# Designing a nanobody against a Chitinimonas barstar-domain protein

Our target was the barstar (barnase inhibitor) domain-containing protein from Chitinimonas.

Target sequence: MPLIRIEFVNVSQVEDFYEQLEGQLELDYEMGHSLDAVYDVLTDTEGTIELVWHDAGFSRVALGDWFLRVMDVLNIVSTERDDLTVTLD

Starting nanobody, numbered sequentially: EVQLVESGGGVVQPGGSLRLSCAASGFKVIGHRMEWVRQAPGKGPEWVSSIRGKRGRTLYADSVKGRFTISRDNSKNTLYLQMNSLRPEDTALYYCARGAGFFDRQDPNPYDYSSQGTLVTVSS

Computed backbone of the complex, before any changes:
Amino acid sequence: MPLIRIEFVNVSQVEDFYEQLEGQLELDYEMGHSLDAVYDVLTDTEGTIELVWHDAGFSRVALGDWFLRVMDVLNIVSTERDDLTVTLD
Amino acid sequence: EVQLVESGGGVVQPGGSLRLSCAASGFKVIGHRMEWVRQAPGKGPEWVSSIRGKRGRTLYADSVKGRFTISRDNSKNTLYLQMNSLRPEDTALYYCARGAGFFDRQDPNPYDYSSQGTLVTVSS
Repeated sequence: MPLIRIEFVNVSQVEDFYEQLEGQLELDYEMGHSLDAVYDVLTDTEGTIELVWHDAGFSRVALGDWFLRVMDVLNIVSTERDDLTVTLD
Repeated sequence: EVQLVESGGGVVQPGGSLRLSCAASGFKVIGHRMEWVRQAPGKGPEWVSSIRGKRGRTLYADSVKGRFTISRDNSKNTLYLQMNSLRPEDTALYYCARGAGFFDRQDPNPYDYSSQGTLVTVSS
């Protein structure tokens, strides 16, 4: 199974997150820019996913409540699959 | 412009079948959670079924499980609802909708786009 490493850098707006995620997953279709779509693409991706969120403290401040919402999605996916790790630097 | 256009409604006897279609434009259905919703006369909207993800994972309301099948044809960008073993209580306006967000607690409408609806009447 492949190892898929996703790195978020300089995420200060919600669209930064979607664009960086979509750009690193190499999807063969256009994902929606919604938390439902984040759940779907992470759930559908085969292989081990290592997600590293650089400077997450700054992103938390910049994104506000939305940061908490996306972290809830990542947590839900992590409970549903054993091969997703999330690192907040 | 995002549009959802449904068709296939009509009058059918109990025990009969109908197939609803929902053609989407302005976005690709594969990238979104897509749903069928119905509204019976004098009642609020009732979620019927959803399809999501590249693999097309489906969920159904208990009231329709085993009788209705949601599907989609990504090449035609079209959503379907096959309704079998119809009952008078299935009588409603049926519409398709695109999900608005997984955890958007500030949005009073869980859908950002919906079709106008097609009437399904199940009566003798």

All structures and effects on binding described here came from computational prediction, not from experiments.

## CDR1 and the hydrophobic patch

The first trial combined I30A, H32Y, F102R and R105F. The binder's Ile30 lay against target Tyr29, His32 grazed target Gly32, Phe102 covered target Leu35, Asp36, Val73 and Ile76, and Arg105 sat near target Arg69. Given these swaps, the model expected diminished binding. Tyr32 gained a hydrogen bond to the target backbone, but Ala30, Arg102 and Phe105 made only glancing contacts. Lost packing may have outweighed the gain.

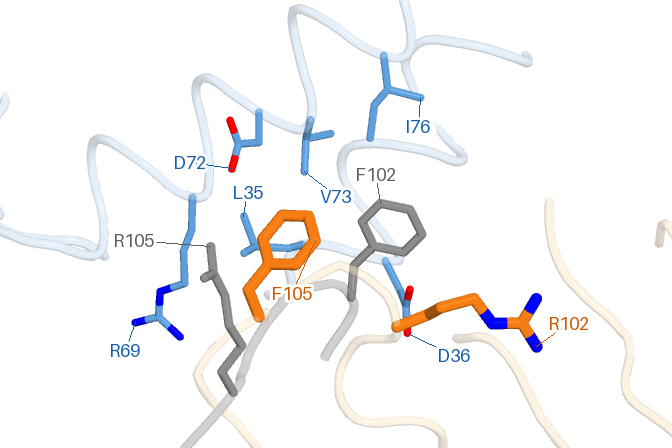
F102R and R105F near target Leu35, Asp36, Arg69, Val73 and Ile76, with old side chains gray, new ones orange and target residues blue. Dashes in these pictures mark polar contacts in a single prediction; the text follows the consensus of the predictions, so the two can differ.

Trial 2 made the single swap I30Q, at the isoleucine resting on target Tyr29. This was likely a far poorer binder than the starting design. The model could not place it confidently, leaving no contacts to explain the drop.

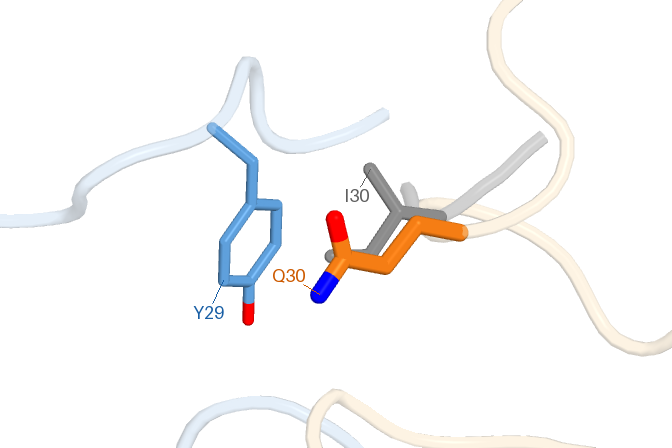
I30Q beside target Tyr29.

Next came G31N, at a glycine whose backbone hydrogen-bonded to that of target Gly32. Against the starting design, it was predicted to leave a much poorer binder. No reliable pose emerged. Perhaps backbones this close left no room for a side chain.

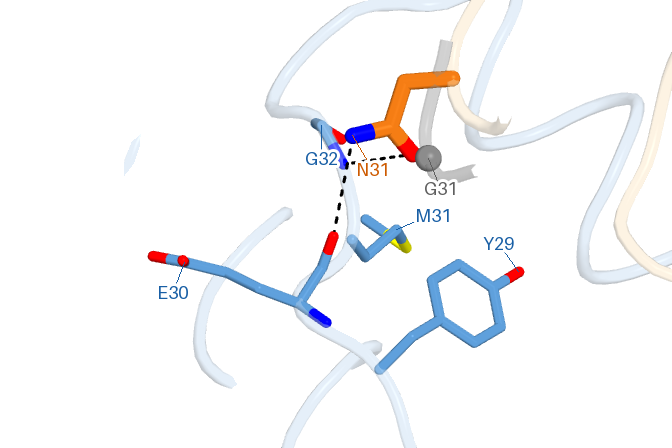
G31N alongside target Tyr29 through Gly32.

Trial 4 brought together I30Q, K54R, A100Q and F103T. Ile30 and Lys54 both touched target Tyr29, and Lys54 also bonded to target Asp28 and Asp44. Ala100 brushed target Ser34, while Phe103 lay on target Leu35, Val73 and Ile76. Modeling suggested that the binder gained affinity, and this became the best design so far.

Gln30 and Arg54 kept their predecessors' contacts, Gln100 and Thr103 only skimmed target Asp36, and binder Lys28 now reached target Glu30. These contacts did not clearly explain the gain, and no single swap could take credit. Notice, though, that I30Q, so damaging alone, was accommodated in this company.

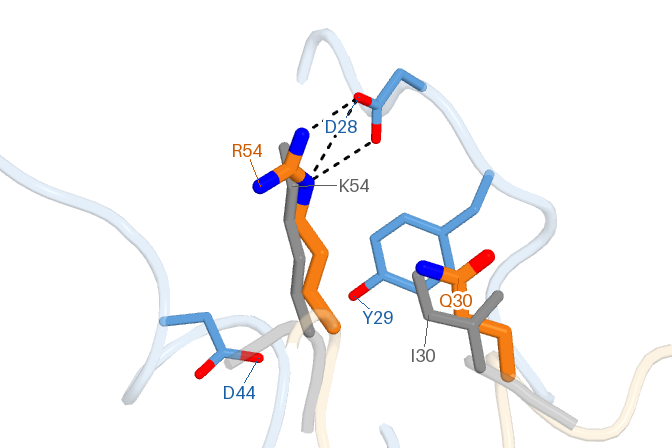
K54R and I30Q with target Asp28, Tyr29 and Asp44.

## In and around the target's Asp28–Ser34 loop

Trial 5 introduced P108D, at a proline with no lasting target contact. The predicted complex was much weaker. It had no dependable pose, and one guess is that the rigid proline had helped shape the binder's own loop.

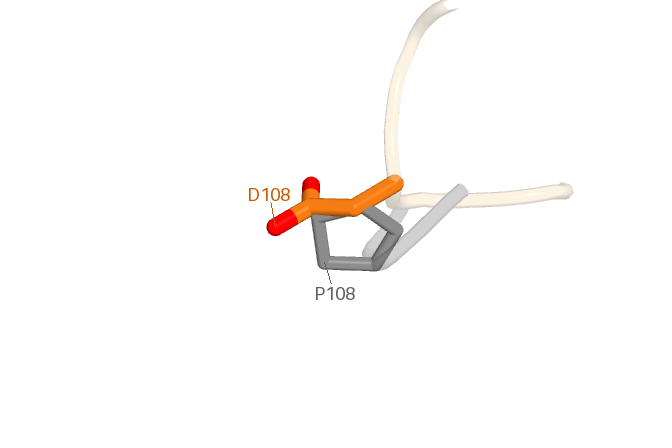
P108D laid onto the earlier design's pose, with no target residue near enough to draw.

Trial 6 took H32Y by itself, where the binder's histidine now rested against target Gly32. Given this swap, the model expected improved binding, and it was carried forward. Tyr32 touched target Gly32 and Ser34 and hydrogen-bonded to the backbone of target His33. Its longer, hydroxyl-tipped side chain probably reached a partner that histidine could not. So the losing combination in the first trial had contained a swap that was useful here.

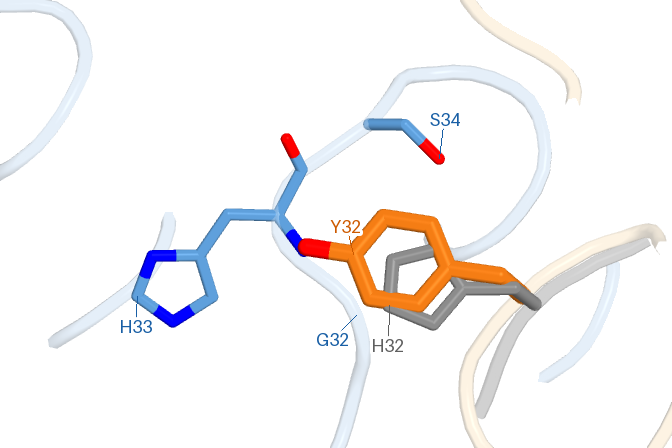
H32Y with target Gly32, His33 and Ser34.

Then came the reversal R54K. Arg54 formed a salt bridge with target Asp28, leaned on target Tyr29 and made a backbone hydrogen bond to target Asp44. The variant was likely on par with the best design so far, and arginine stayed. Lysine preserved all these contacts, suggesting that either long, positive side chain would serve.

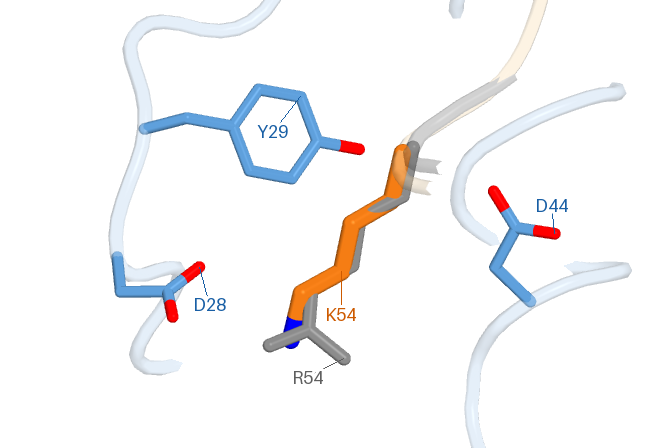
R54K among target Asp28, Tyr29 and Asp44.

Trial 8, G31R, returned to the glycine paired with target Gly32. It was predicted to leave the nanobody a far poorer binder. As with asparagine, there was no trustworthy pose, which strengthened the inference that glycine's smallness or flexibility mattered.

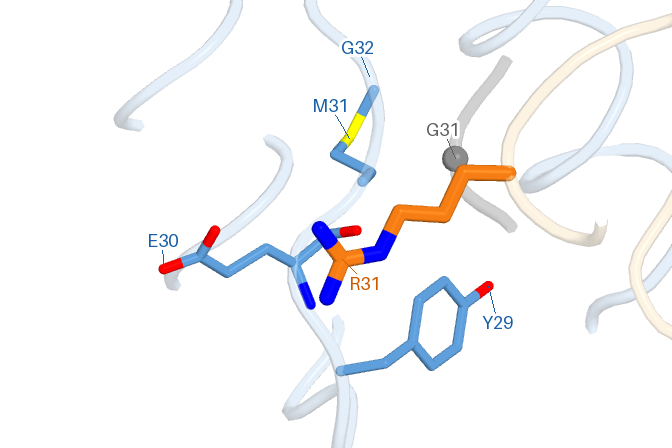
G31R alongside target Tyr29 through Gly32.

## The acidic helix and its neighbors

Trial 9 made R52D, at an arginine salt-bridged to target Asp36 and Asp40. Modeling suggested a large loss of affinity. Asp52 now faced the like charge of target Asp40, and binder Arg54 lost its hydrogen bond to target Asp44. Turning attraction into repulsion was the likely cause.

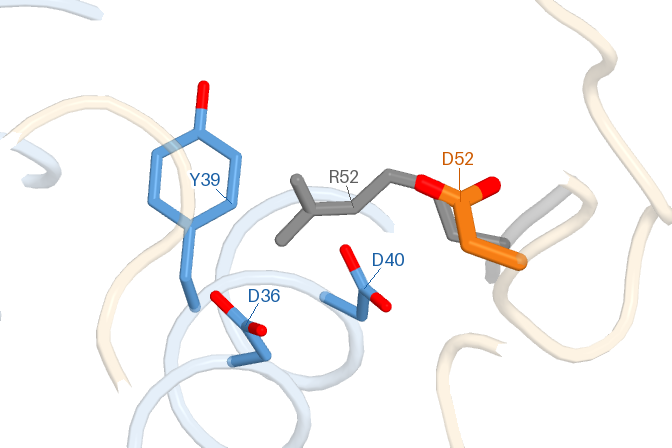
R52D near target Asp36, Tyr39 and Asp40.

Trial 10 isolated F102R. The phenylalanine at this stage nestled among target Leu35, Tyr39, Val73 and Ile76. With arginine introduced, the predicted complex was about as tight, and Phe102 stayed. Arg102 lay against target Leu35 and Arg69, so its long hydrocarbon stem may have supplied substitute packing.

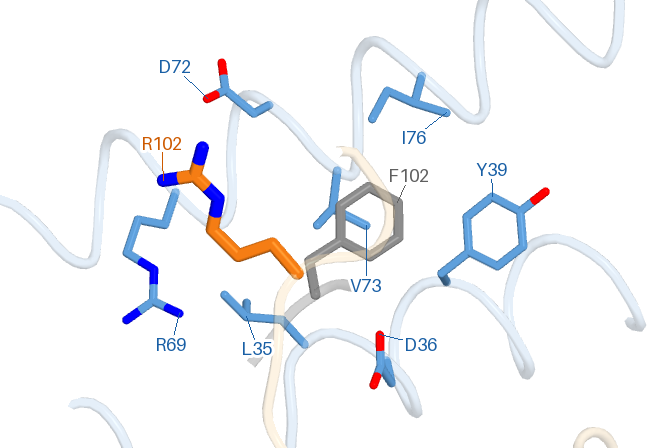
F102R with target Leu35, Tyr39, Arg69, Val73 and Ile76.

Trial 11 made R33K, where the binder's arginine pressed against target Asp36 and formed a salt bridge with it. Given lysine, the model expected improved binding, making this the best design so far. Lys33 kept the same interactions, so the contacts did not explain the gain. Its smaller charged tip may simply have fitted better.

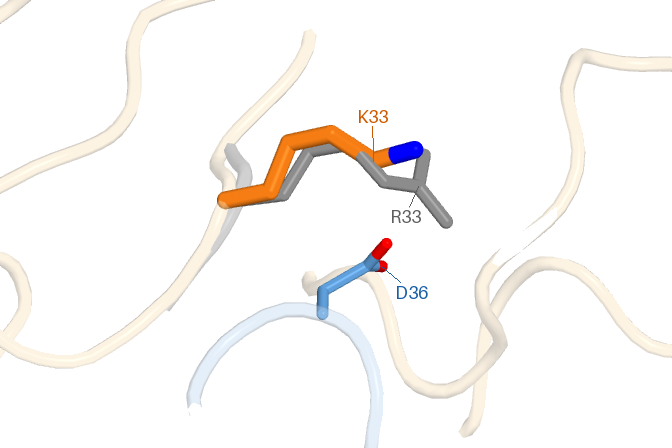
R33K beside target Asp36.

Trial 12 combined R52E, R54H, G99Y and Q100M. Arg52 paired with target Asp36 and Asp40, Arg54 paired with target Asp28, and Gly99 and Gln100 lightly touched target Ser34 and Asp36. The result was likely a much poorer binder than the best design so far.

Tyr99 and Met100 added packing, and binder Arg55 found target Asp40. But Glu52 sat near that same acid, and binder positions 33, 52, 54 and 57 all lost their salt bridges. The new contacts apparently could not replace that network.

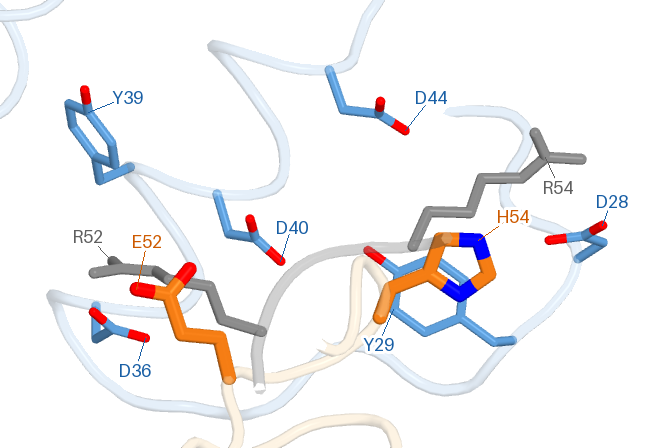
R54H and R52E with target Asp28, Tyr29, Asp36, Asp40 and Asp44.

Trial 13 joined Q30I, G31N, K33R and F102Y. Gln30 touched target Tyr29, Gly31 bonded to target Gly32, Lys33 paired with target Asp36, and Phe102 covered target Tyr39, Val73 and Ile76. Together the swaps were predicted to leave a far poorer binder. The model settled on no convincing pose. G31N was a natural suspect, given trial 3, but was not isolated here.

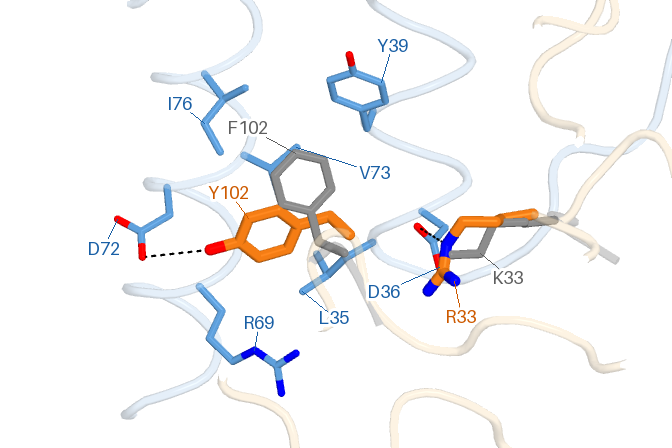
F102Y and K33R near target Asp36, Tyr39, Val73 and Ile76.

Trial 14 made G53K, at a glycine just within reach of target Asp40 and Asp44. Modeling suggested that affinity fell sharply. The binder could not be positioned with confidence. Although the charge suited those acids, this CDR2 turn may have needed glycine's compactness or backbone freedom.

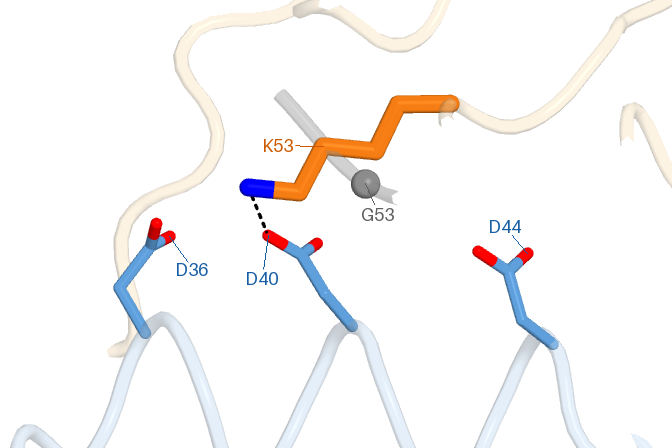
G53K near target Asp36, Asp40 and Asp44.

Trial 15 combined K33S, R57Y, Q100H and F102A. Lys33 paired with target Asp36, and Arg57 with target Asp40 and Asp44. Gln100 skimmed target Ser34 through Asp36, and Phe102 occupied the hydrophobic patch. With these swaps, the predicted complex was far weaker.

Ser33 still touched target Asp36, and binder His100 and Gly101 gained backbone hydrogen bonds to it. However, Tyr57 made no lasting contact and Ala102 left the patch uncovered. Losing salt bridges and nonpolar packing together plausibly explained the drop.

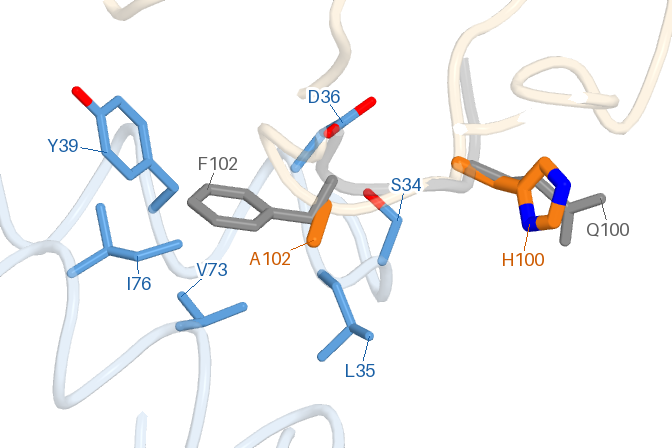
F102A and Q100H with target Ser34, Asp36, Tyr39, Val73 and Ile76.

Trial 16 made R54F, at the arginine contacting target Asp28, Tyr29 and Asp44. Given phenylalanine, the model expected greatly diminished binding. Phe54 kept the packing and the backbone hydrogen bond but lacked the salt bridge to target Asp28. Since lysine had served about as well as arginine, positive charge was probably what mattered.

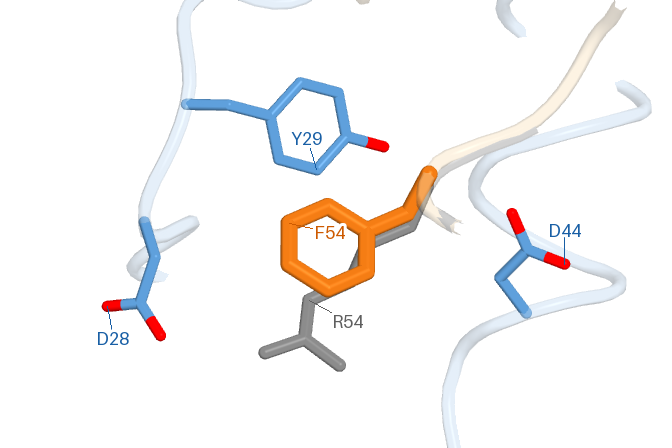
R54F among target Asp28, Tyr29 and Asp44.

## The whole interface

The overall best design came from trial 11 and carried I30Q, H32Y, R33K, K54R, A100Q and F103T. It was predicted to bind far better than the start, with a confidently modeled interface.

Final sequence: EVQLVESGGGVVQPGGSLRLSCAASGFKVQGYKMEWVRQAPGKGPEWVSSIRGRRGRTLYADSVKGRFTISRDNSKNTLYLQMNSLRPEDTALYYCARGQGFTDRQDPNPYDYSSQGTLVTVSS

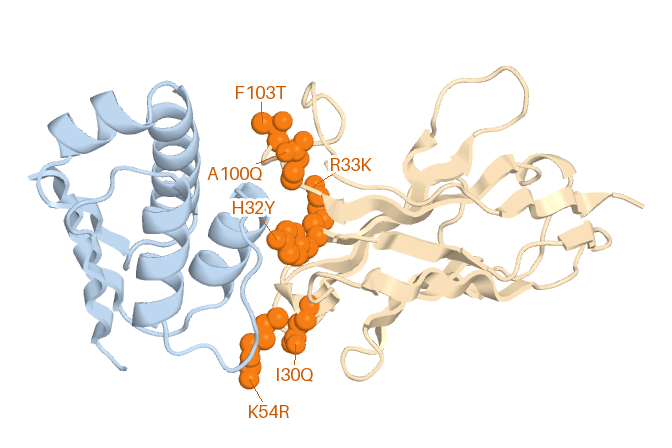
The final complex, with the target pale blue, the binder pale orange and side chains that differ from the start as orange spheres.

So what did this target want? The predictions favored positive side chains facing its aspartates: binder Lys33 at target Asp36, Arg52 at target Asp36 and Asp40, and arginine or lysine at binder position 54 opposite target Asp28. Binder Arg57 added bridges to target Asp40 and Asp44, though it was never swapped alone.

Along the target's loop, they favored binder Gly31 for close backbone pairing and Tyr32 for packing and a hydrogen bond. Binder Phe102 covered the hydrophobic patch, although arginine, also large, did about as well when tried by itself.

They argued against an acid at binder position 52, losing the charge at 54, and replacing Gly31, Gly53 or Pro108. And they accepted glutamine at binder position 30 only alongside other changes, a reminder to judge each swap within the design that carries it.